Student: Which surface of the target does this nanobody cover? The target is a bacterial enzyme of the catechol 2,3-dioxygenase-like lactoylglutathione lyase family.

Target sequence: MSQSLFLVTLLVDDYDRAKAFYCGALGFDCLQDEVQPEGKRWVVVKPKGGDGAAFLLAKAVNETQKAAIGNQTGGRVGFFLKTDDFARDHAAMLARGVRFLEQPRHEVYGTVAVFSDPYGNTFDLIRHAAPTAS

Starting nanobody: QVQLQESGGGLVQPGGSLRLSCAASGSSFSNLRLGWYRQDPGKGRELVALISAIGFANYAGSVKGRFTISRDNAKNTVYLEMSSLKPEDTAVYYCNAILHRSFRDPEEFWGQGTQVTVSS

Modelled complex:
């Protein structure tokens, strides 16, 4: 038996502005970008190299959705981006203009720093600590 | 630690304008999510507007097009410009700040509130 979450919805105000950040600044792959009825698009972006979920970039169309842009979790850090090399990816993201909201921290569970997308959605960039061998 | 102090409330006629200010003390202002909430007597606080650390703003539907939230990181201040005020905008307005935290609830700070009264 096998299940996985394969898409997570991210509300955005504009598909191309969102793609520029996720694919340009974060380096995600744009797996799909297909025209849909009524001026909608099906836009899927995914971190390189992993087996995790992709984002569906969904343009907000009503007042409830527009109010939720950047606030899908009520202010809680909503997303966790794993990396295999924190220093490499942190430096690359800074160079591409990604806003980090703190200096990196070294916690028992790993190295972590909170960053923001252009809407104020917050992410951990995280490299987990190696498990202790027994 | 963040402390918040609102100002700029008062009595105004319908159709009038007010500017609320919220001065923050403490460090890390530029990294905070900021917001304005309001409360009628006997009711819960309702969200009016939010502005992220990066400057992206969201509004409640009832104020969209009439109110504008902004931030000035150099002055550690968040503003709410209110125009076309209606009697139903009468409330105590509270400044709110959130500091995001990994794997736990955000740290949250509130001001003491400033009264806005819209009546003829």
């Amino acid at each position: 038996m096998s299940q996985s979450l394969f898409l997570v919805t991210l509300l955005v105000d504009d598909y191309d502005r969102a793609k520029a950040f996720y694919c340009g600044a974060l380096g995600f792959d744009c797996l799909q970008d297909e025209v849909q009825p009524e001026g909608k698009r099906w836009v899927v972006v995914k971190p390189k190299g992993g087996d995790g979920a992709a984002f569906l970039l969904a343009k907000a169309v009503n007042e409830t959705q527009k109010a939720a842009i950047g606030n899908q979790t009520g202010g809680r850090v909503g997303f966790f981006l794993k990396t295999d090399d924190f220093a490499r990816d942190h430096a690359a993201m800074l160079a591409r203009g990604v806003r980090f909201l703190e200096q990196p921290r070294h916690e028992v569970y790993g190295t972590v720093a909170v960053f923001s997308d252009p809407y104020g959605n917050t992410f951990d960039l995280i490299r987990h600590a190696a498990p202790t061998a027994s | 630690q963040v402390q918040l102090q609102e100002s700029g409330g008062g009595l105004v006629q319908p159709g009038g304008s007010l500017r609320l200010s919220c001065a923050a003390s403490g460090s890390s202002f530029s990294n905070l999510r900021l917001g304005w909430y309001r409360q009628d007597p006997g009711k819960g606080r309702e969200l009016v507007a939010l502005i992220s650390a990066i400057g992206f703003a969201n509004y409640a539907g009832s104020v969209k097009g009439r109110f504008t939230i902004s931030r000035d990181n150099a002055k550690n201040t968040v503003y709410l410009e209110m125009s076309s005020l209606k009697p139903e905008d009468t409330a105590v307005y509270y400044c709110n700040a959130i500091l995001h935290r990994s794997f736990r609830d955000p740290e949250e700070f509130w001001g003491q509130g400033t009264q806005v009264t819209v009546s003829s």

Tutor: It covers strands and neighboring loops. Numbering sequentially along each chain, CDR1 meets the target's Asn71, Arg99 and Leu101, CDR2 lies against its Ile69, Pro118 and Tyr119, and CDR3 reaches from Gly75 to Phe80, Tyr109 and Ile126. All structures and outcomes here are computed predictions, untested by experiment.

Student: With that design as the baseline, what does R33Y do?

Tutor: It brings a large predicted loss. In CDR1, Arg33 hydrogen-bonds to the target's Asn71. Tyrosine instead contacts the target's Leu101, Gly120 and Thr122, which apparently cannot replace arginine's long polar reach.

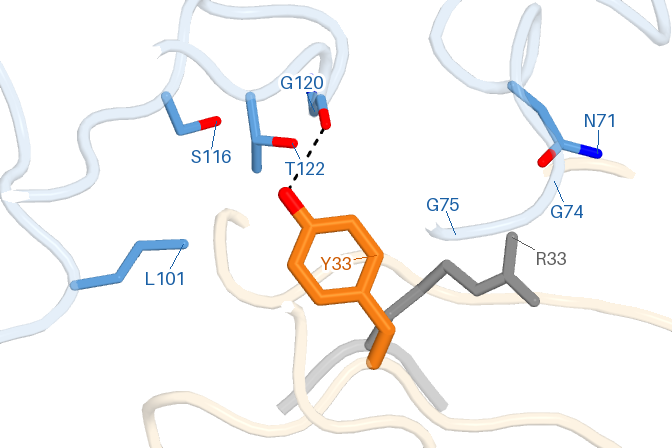
R33Y, with the old side chain gray, the new one orange, and target residues including Asn71, Leu101 and Gly120 blue. The close-ups each come from a single predicted structure, whose polar contacts are dashed; the text goes by what most predictions agree on, which may be fewer bonds.

Student: What about S52M+S102M+F103I?

Tutor: That is predicted to be very harmful, and the mutant cannot be placed reliably on the target. The swaps remove Ser102's hydrogen bonds to the target's Arg105 and Asp124, and Phe103's ring from its Phe80, Tyr109 and Ile126. Either CDR3 change might matter, as might the bulkier Met52 in CDR2.

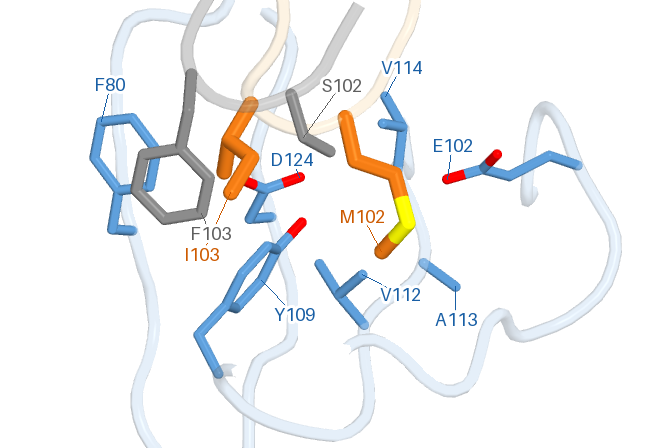
S102M and F103I laid onto the earlier design's pose, near target Phe80, Tyr109 and Asp124.

Student: And I98L?

Tutor: It is a predicted gain and becomes the baseline. In CDR3, Ile98 only grazes the target's Gly74 and Gly75, whereas leucine rests against Gly75. Branching farther from the backbone probably suits this glycine loop better.

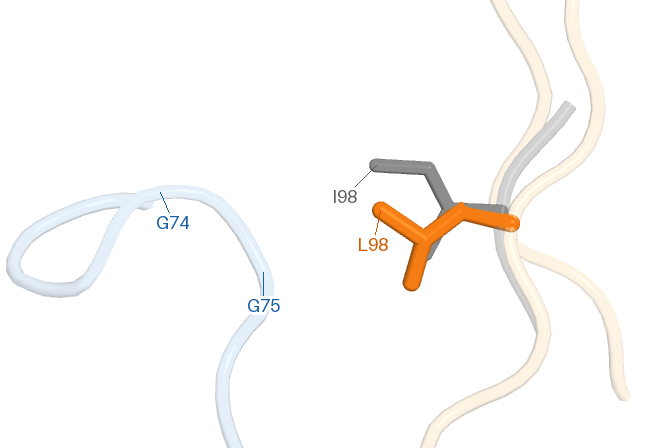
I98L beside target Gly74 and Gly75.

Student: How does A53Q+I54D+R104E fare?

Tutor: It is predicted to be harmless but no better, so the baseline stays. In CDR2, Gln53 reaches the target's Arg99 and Asp54 forms a salt bridge with it. The binder's Ser30 and Asn31 lose their hydrogen bonds to that arginine, perhaps cancelling the benefit. Glu104 adds a backbone hydrogen bond with the target's Arg76.

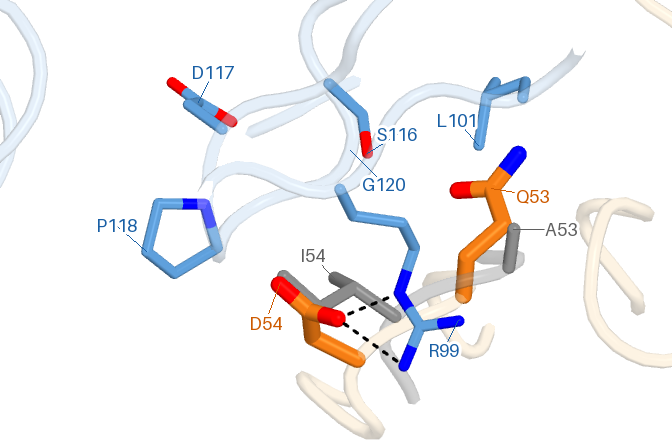
A53Q and I54D near target Arg99, Leu101 and Pro118.

Student: What happens with S28T+I54E+P106D?

Tutor: The predicted loss is large. Glu54 also pairs with the target's Arg99, while the binder's Asn31 loses its bond there. Thr28 makes no lasting contact, and Asp106 touches the target's Arg76. Removing proline may loosen CDR3, but the contacts identify no culprit.

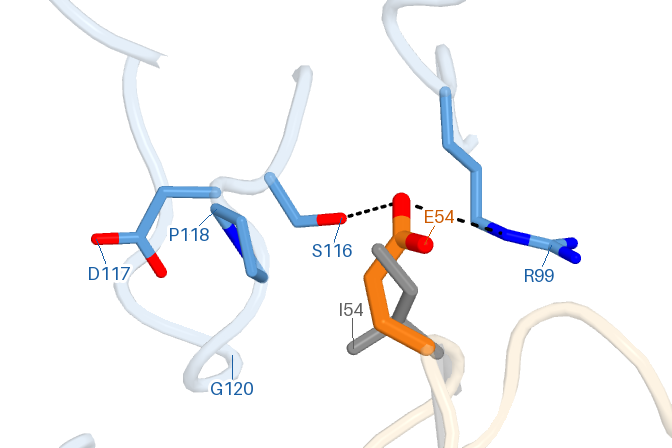
I54E near target Arg99, Ser116 and Pro118.

Student: And A53Q alone?

Tutor: It is predicted to be harmful. Glutamine touches the target's Leu101, as alanine does, while the binder's Asn58 loses a hydrogen bond to the target's Lys66 backbone. The longer side chain may shift CDR2 without gaining a partner.

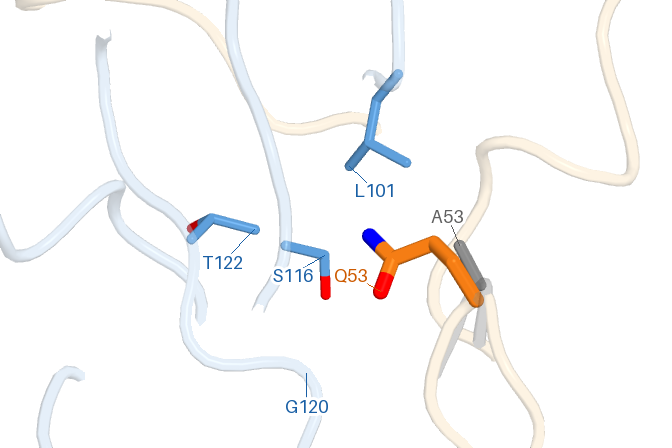
A53Q near target Leu101, Ser116 and Thr122.

Student: What about A53Q+N58I+R104E?

Tutor: That gives a predicted loss. In CDR2, Asn58 hydrogen-bonds to the target's backbone at Lys66, Ala67 and Ile69. Isoleucine cannot, and leans on the target's Ala67 and Asn71 instead. Gln53 and Glu104 meet the target's Leu101 and Arg76, respectively, and the blame cannot be apportioned.

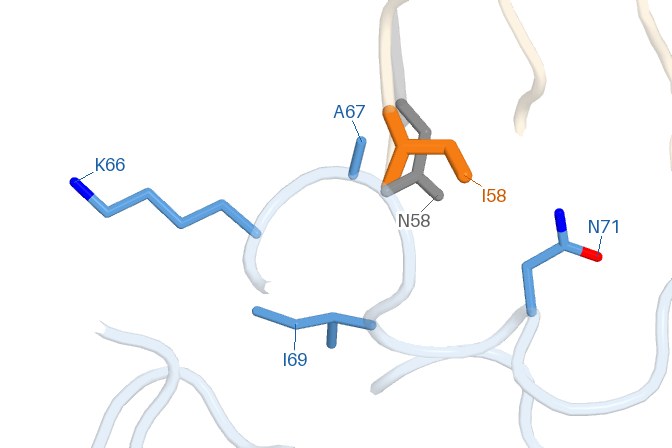
N58I beside target Lys66, Ala67, Ile69 and Asn71.

Student: How about R33Q+I54V+D105L?

Tutor: This mutant is predicted to be very harmful. Gln33 loses the bond to the target's Asn71, and Leu105 gives up a salt bridge to its Arg76. Val54 still touches the target's Pro118 and adds Arg99, so the missing polar links are the likelier cause.

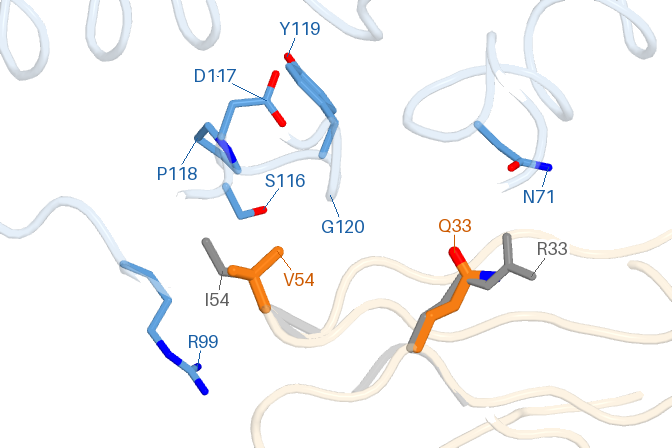
R33Q and I54V near target Asn71, Arg99 and Pro118.

Student: And A53Q+I54D+N58I?

Tutor: Together they are predicted to be helpful, and all enter the baseline. Asp54 pairs with the target's Arg99, Gln53 lies against its Arg99 and Leu101, and Ile58 against its Ala67 and Ile69. The binder's Ser52 gains a hydrogen bond to the target's Pro118 backbone, although CDR1 loses its Arg99 bonds. The earlier mutants suggest these swaps work as a set.

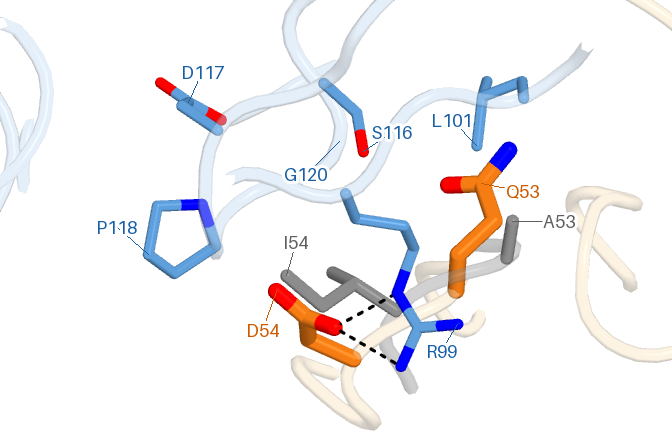
A53Q and I54D near target Arg99, Leu101 and Pro118.

Student: What does R104E do by itself?

Tutor: It is predicted to be neutral and is not kept. Either side chain at this CDR3 position only brushes the target's Arg76, which probably explains why reversing the charge matters so little.

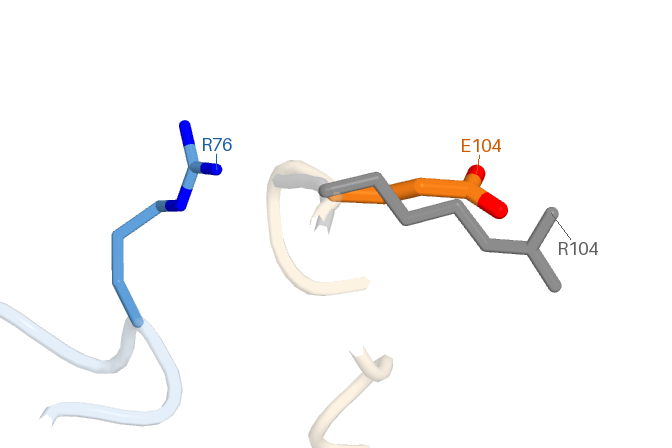
R104E beside target Arg76.

Student: And L32Q+R104E+E107L?

Tutor: There is no predicted gain or loss, so the baseline stands. Binder positions 32 and 107 stay clear of the target. Glu104 gains a backbone hydrogen bond with the target's Arg76, while the binder's His100 loses its bonds to Gly75 and Thr122, possibly an even trade.

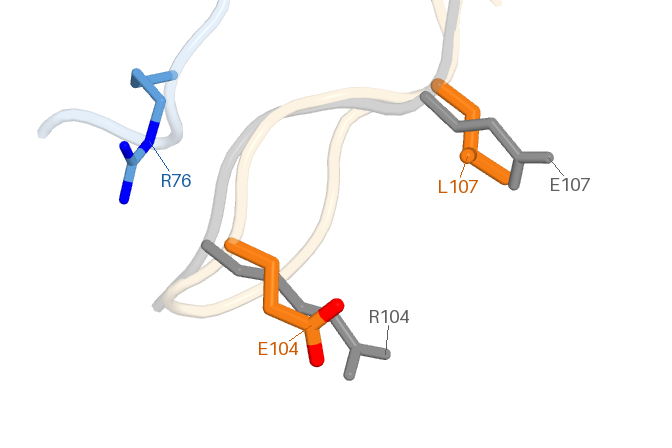
R104E and E107L with target Arg76.

Student: What about Q53L+L98G+F103Y?

Tutor: A large loss is predicted, with no dependable binding arrangement. Gly98 removes the side chain resting on the target's Gly75, Tyr103 adds a hydroxyl to a ring in largely nonpolar surroundings, and Leu53 removes a polar group near the target's Arg99. Any of these could contribute.

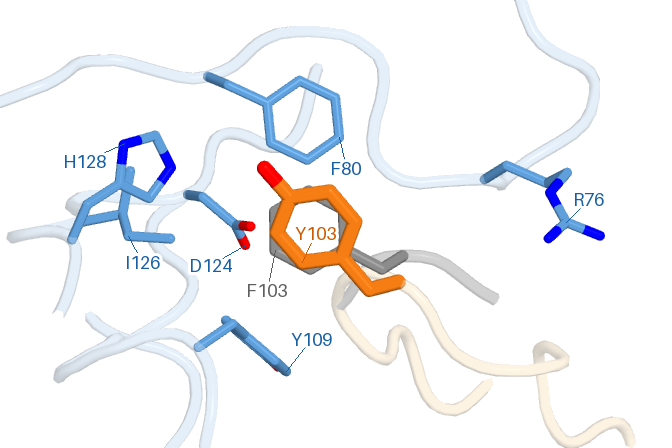
F103Y near target Phe80, Tyr109 and Ile126.

Student: How does F56V fare?

Tutor: It is predicted to be very harmful. In CDR2, Phe56 spans the target's Asp13, Ile69 and Tyr119. Valine reaches only Pro118 and Tyr119, suggesting that this patch needs a broad ring as well as hydrophobicity.

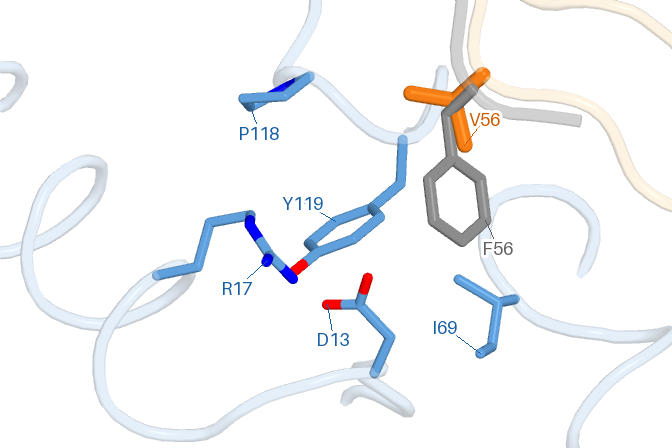
F56V near target Asp13, Ile69, Pro118 and Tyr119.

Student: And L99K+R104E+E107L?

Tutor: This is a predicted gain, and the mutant becomes the baseline. The contacts do not explain it: Lys99 and Leu107 make no steady contact, and Glu104 merely skims the target's Arg76. An effect on CDR3's own shape is possible.

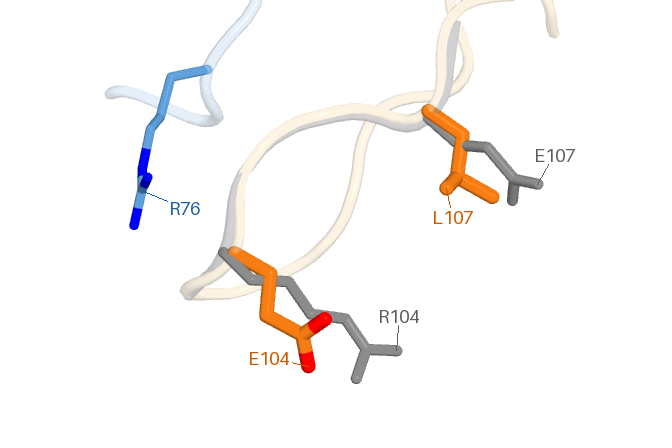
R104E and E107L with target Arg76.

Student: What happens with D54N+F56Q+P106K?

Tutor: They produce a large predicted loss. Uncharged Asn54 trades the salt bridge with the target's Arg99 for hydrogen bonds to its Ser116 and Asp117. Gln56 keeps only the target's Tyr119, and Lys106 loses proline's contact with its Gly75. The damage may well be shared.

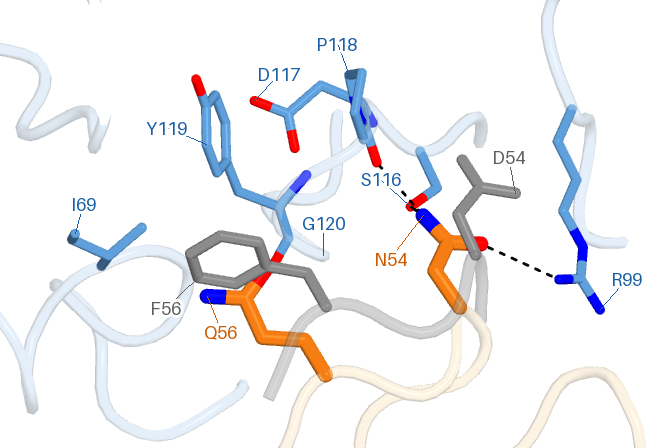
D54N and F56Q near target Arg99, Ser116 and Tyr119.

Student: And F56A?

Tutor: It is predicted to be harmful. Alanine keeps the target's Tyr119 but loses Asp13 and Ile69, and the binder's Ser52 loses its bond to Pro118. This again points to the ring, though the contacts do not show why valine costs more against its own baseline.

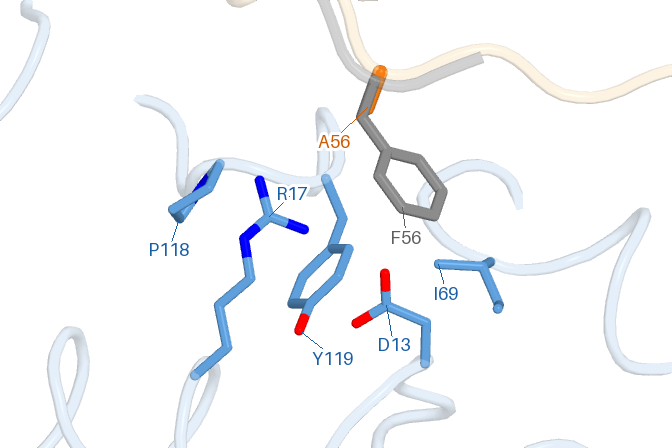
F56A near target Asp13, Ile69 and Tyr119.

Student: What about L50Y+S102A+F103R?

Tutor: The result is a large predicted loss. Ala102 lacks the hydroxyl that bonds to the target's Arg105 and Asp124. Arg103 keeps the target's Phe80 and Tyr109 but loses Ile126, bringing charge to a nonpolar patch. New hydrogen bonds, including Tyr50's to the target's Ile69 and Asn71 backbone, seem not to compensate.

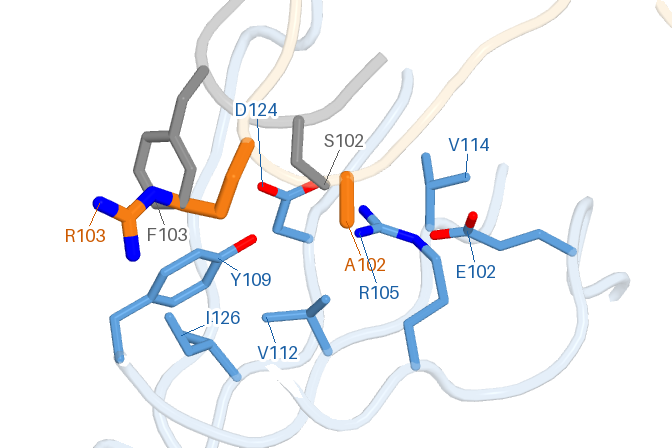
S102A and F103R near target Arg105, Tyr109, Asp124 and Ile126.

Student: Which design is best overall?

Tutor: The one carrying A53Q+I54D+N58I+I98L+L99K+R104E+E107L, a large predicted gain over the start, with a confidently modelled interface.

Its sequence: QVQLQESGGGLVQPGGSLRLSCAASGSSFSNLRLGWYRQDPGKGRELVALISQDGFAIYAGSVKGRFTISRDNAKNTVYLEMSSLKPEDTAVYYCNALKHRSFEDPLEFWGQGTQVTVSS

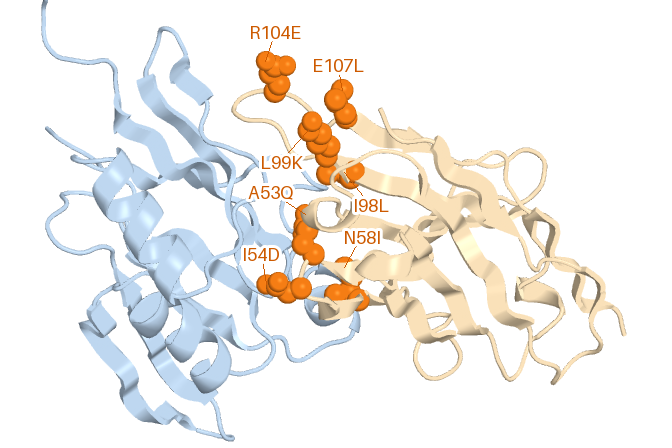
The whole final complex, with the target pale blue, the binder pale orange and side chains that differ from the start as orange spheres.

Student: So what does this target want from a binder?

Tutor: The predictions favor an aromatic ring at binder position 56, across the target's Ile69 and Tyr119, an arginine at 33 reaching its Asn71, and leucine at 98 against its Gly75. They favor Asp54 opposite the target's Arg99 when accompanied by Gln53 and Ile58.

In CDR3, they support keeping Phe103 in the nonpolar patch, Ser102 bonded to the target's Arg105 and Asp124, Asp105 paired with its Arg76, and Pro106 on its Gly75, though these are changed only in combinations. Lys99, Glu104 and Leu107 help as a group, and position 104 tolerates either charge.

The predictions argue against shrinking Phe56, replacing Arg33, introducing Gln53 alone, or assuming that extra contacts make a better design.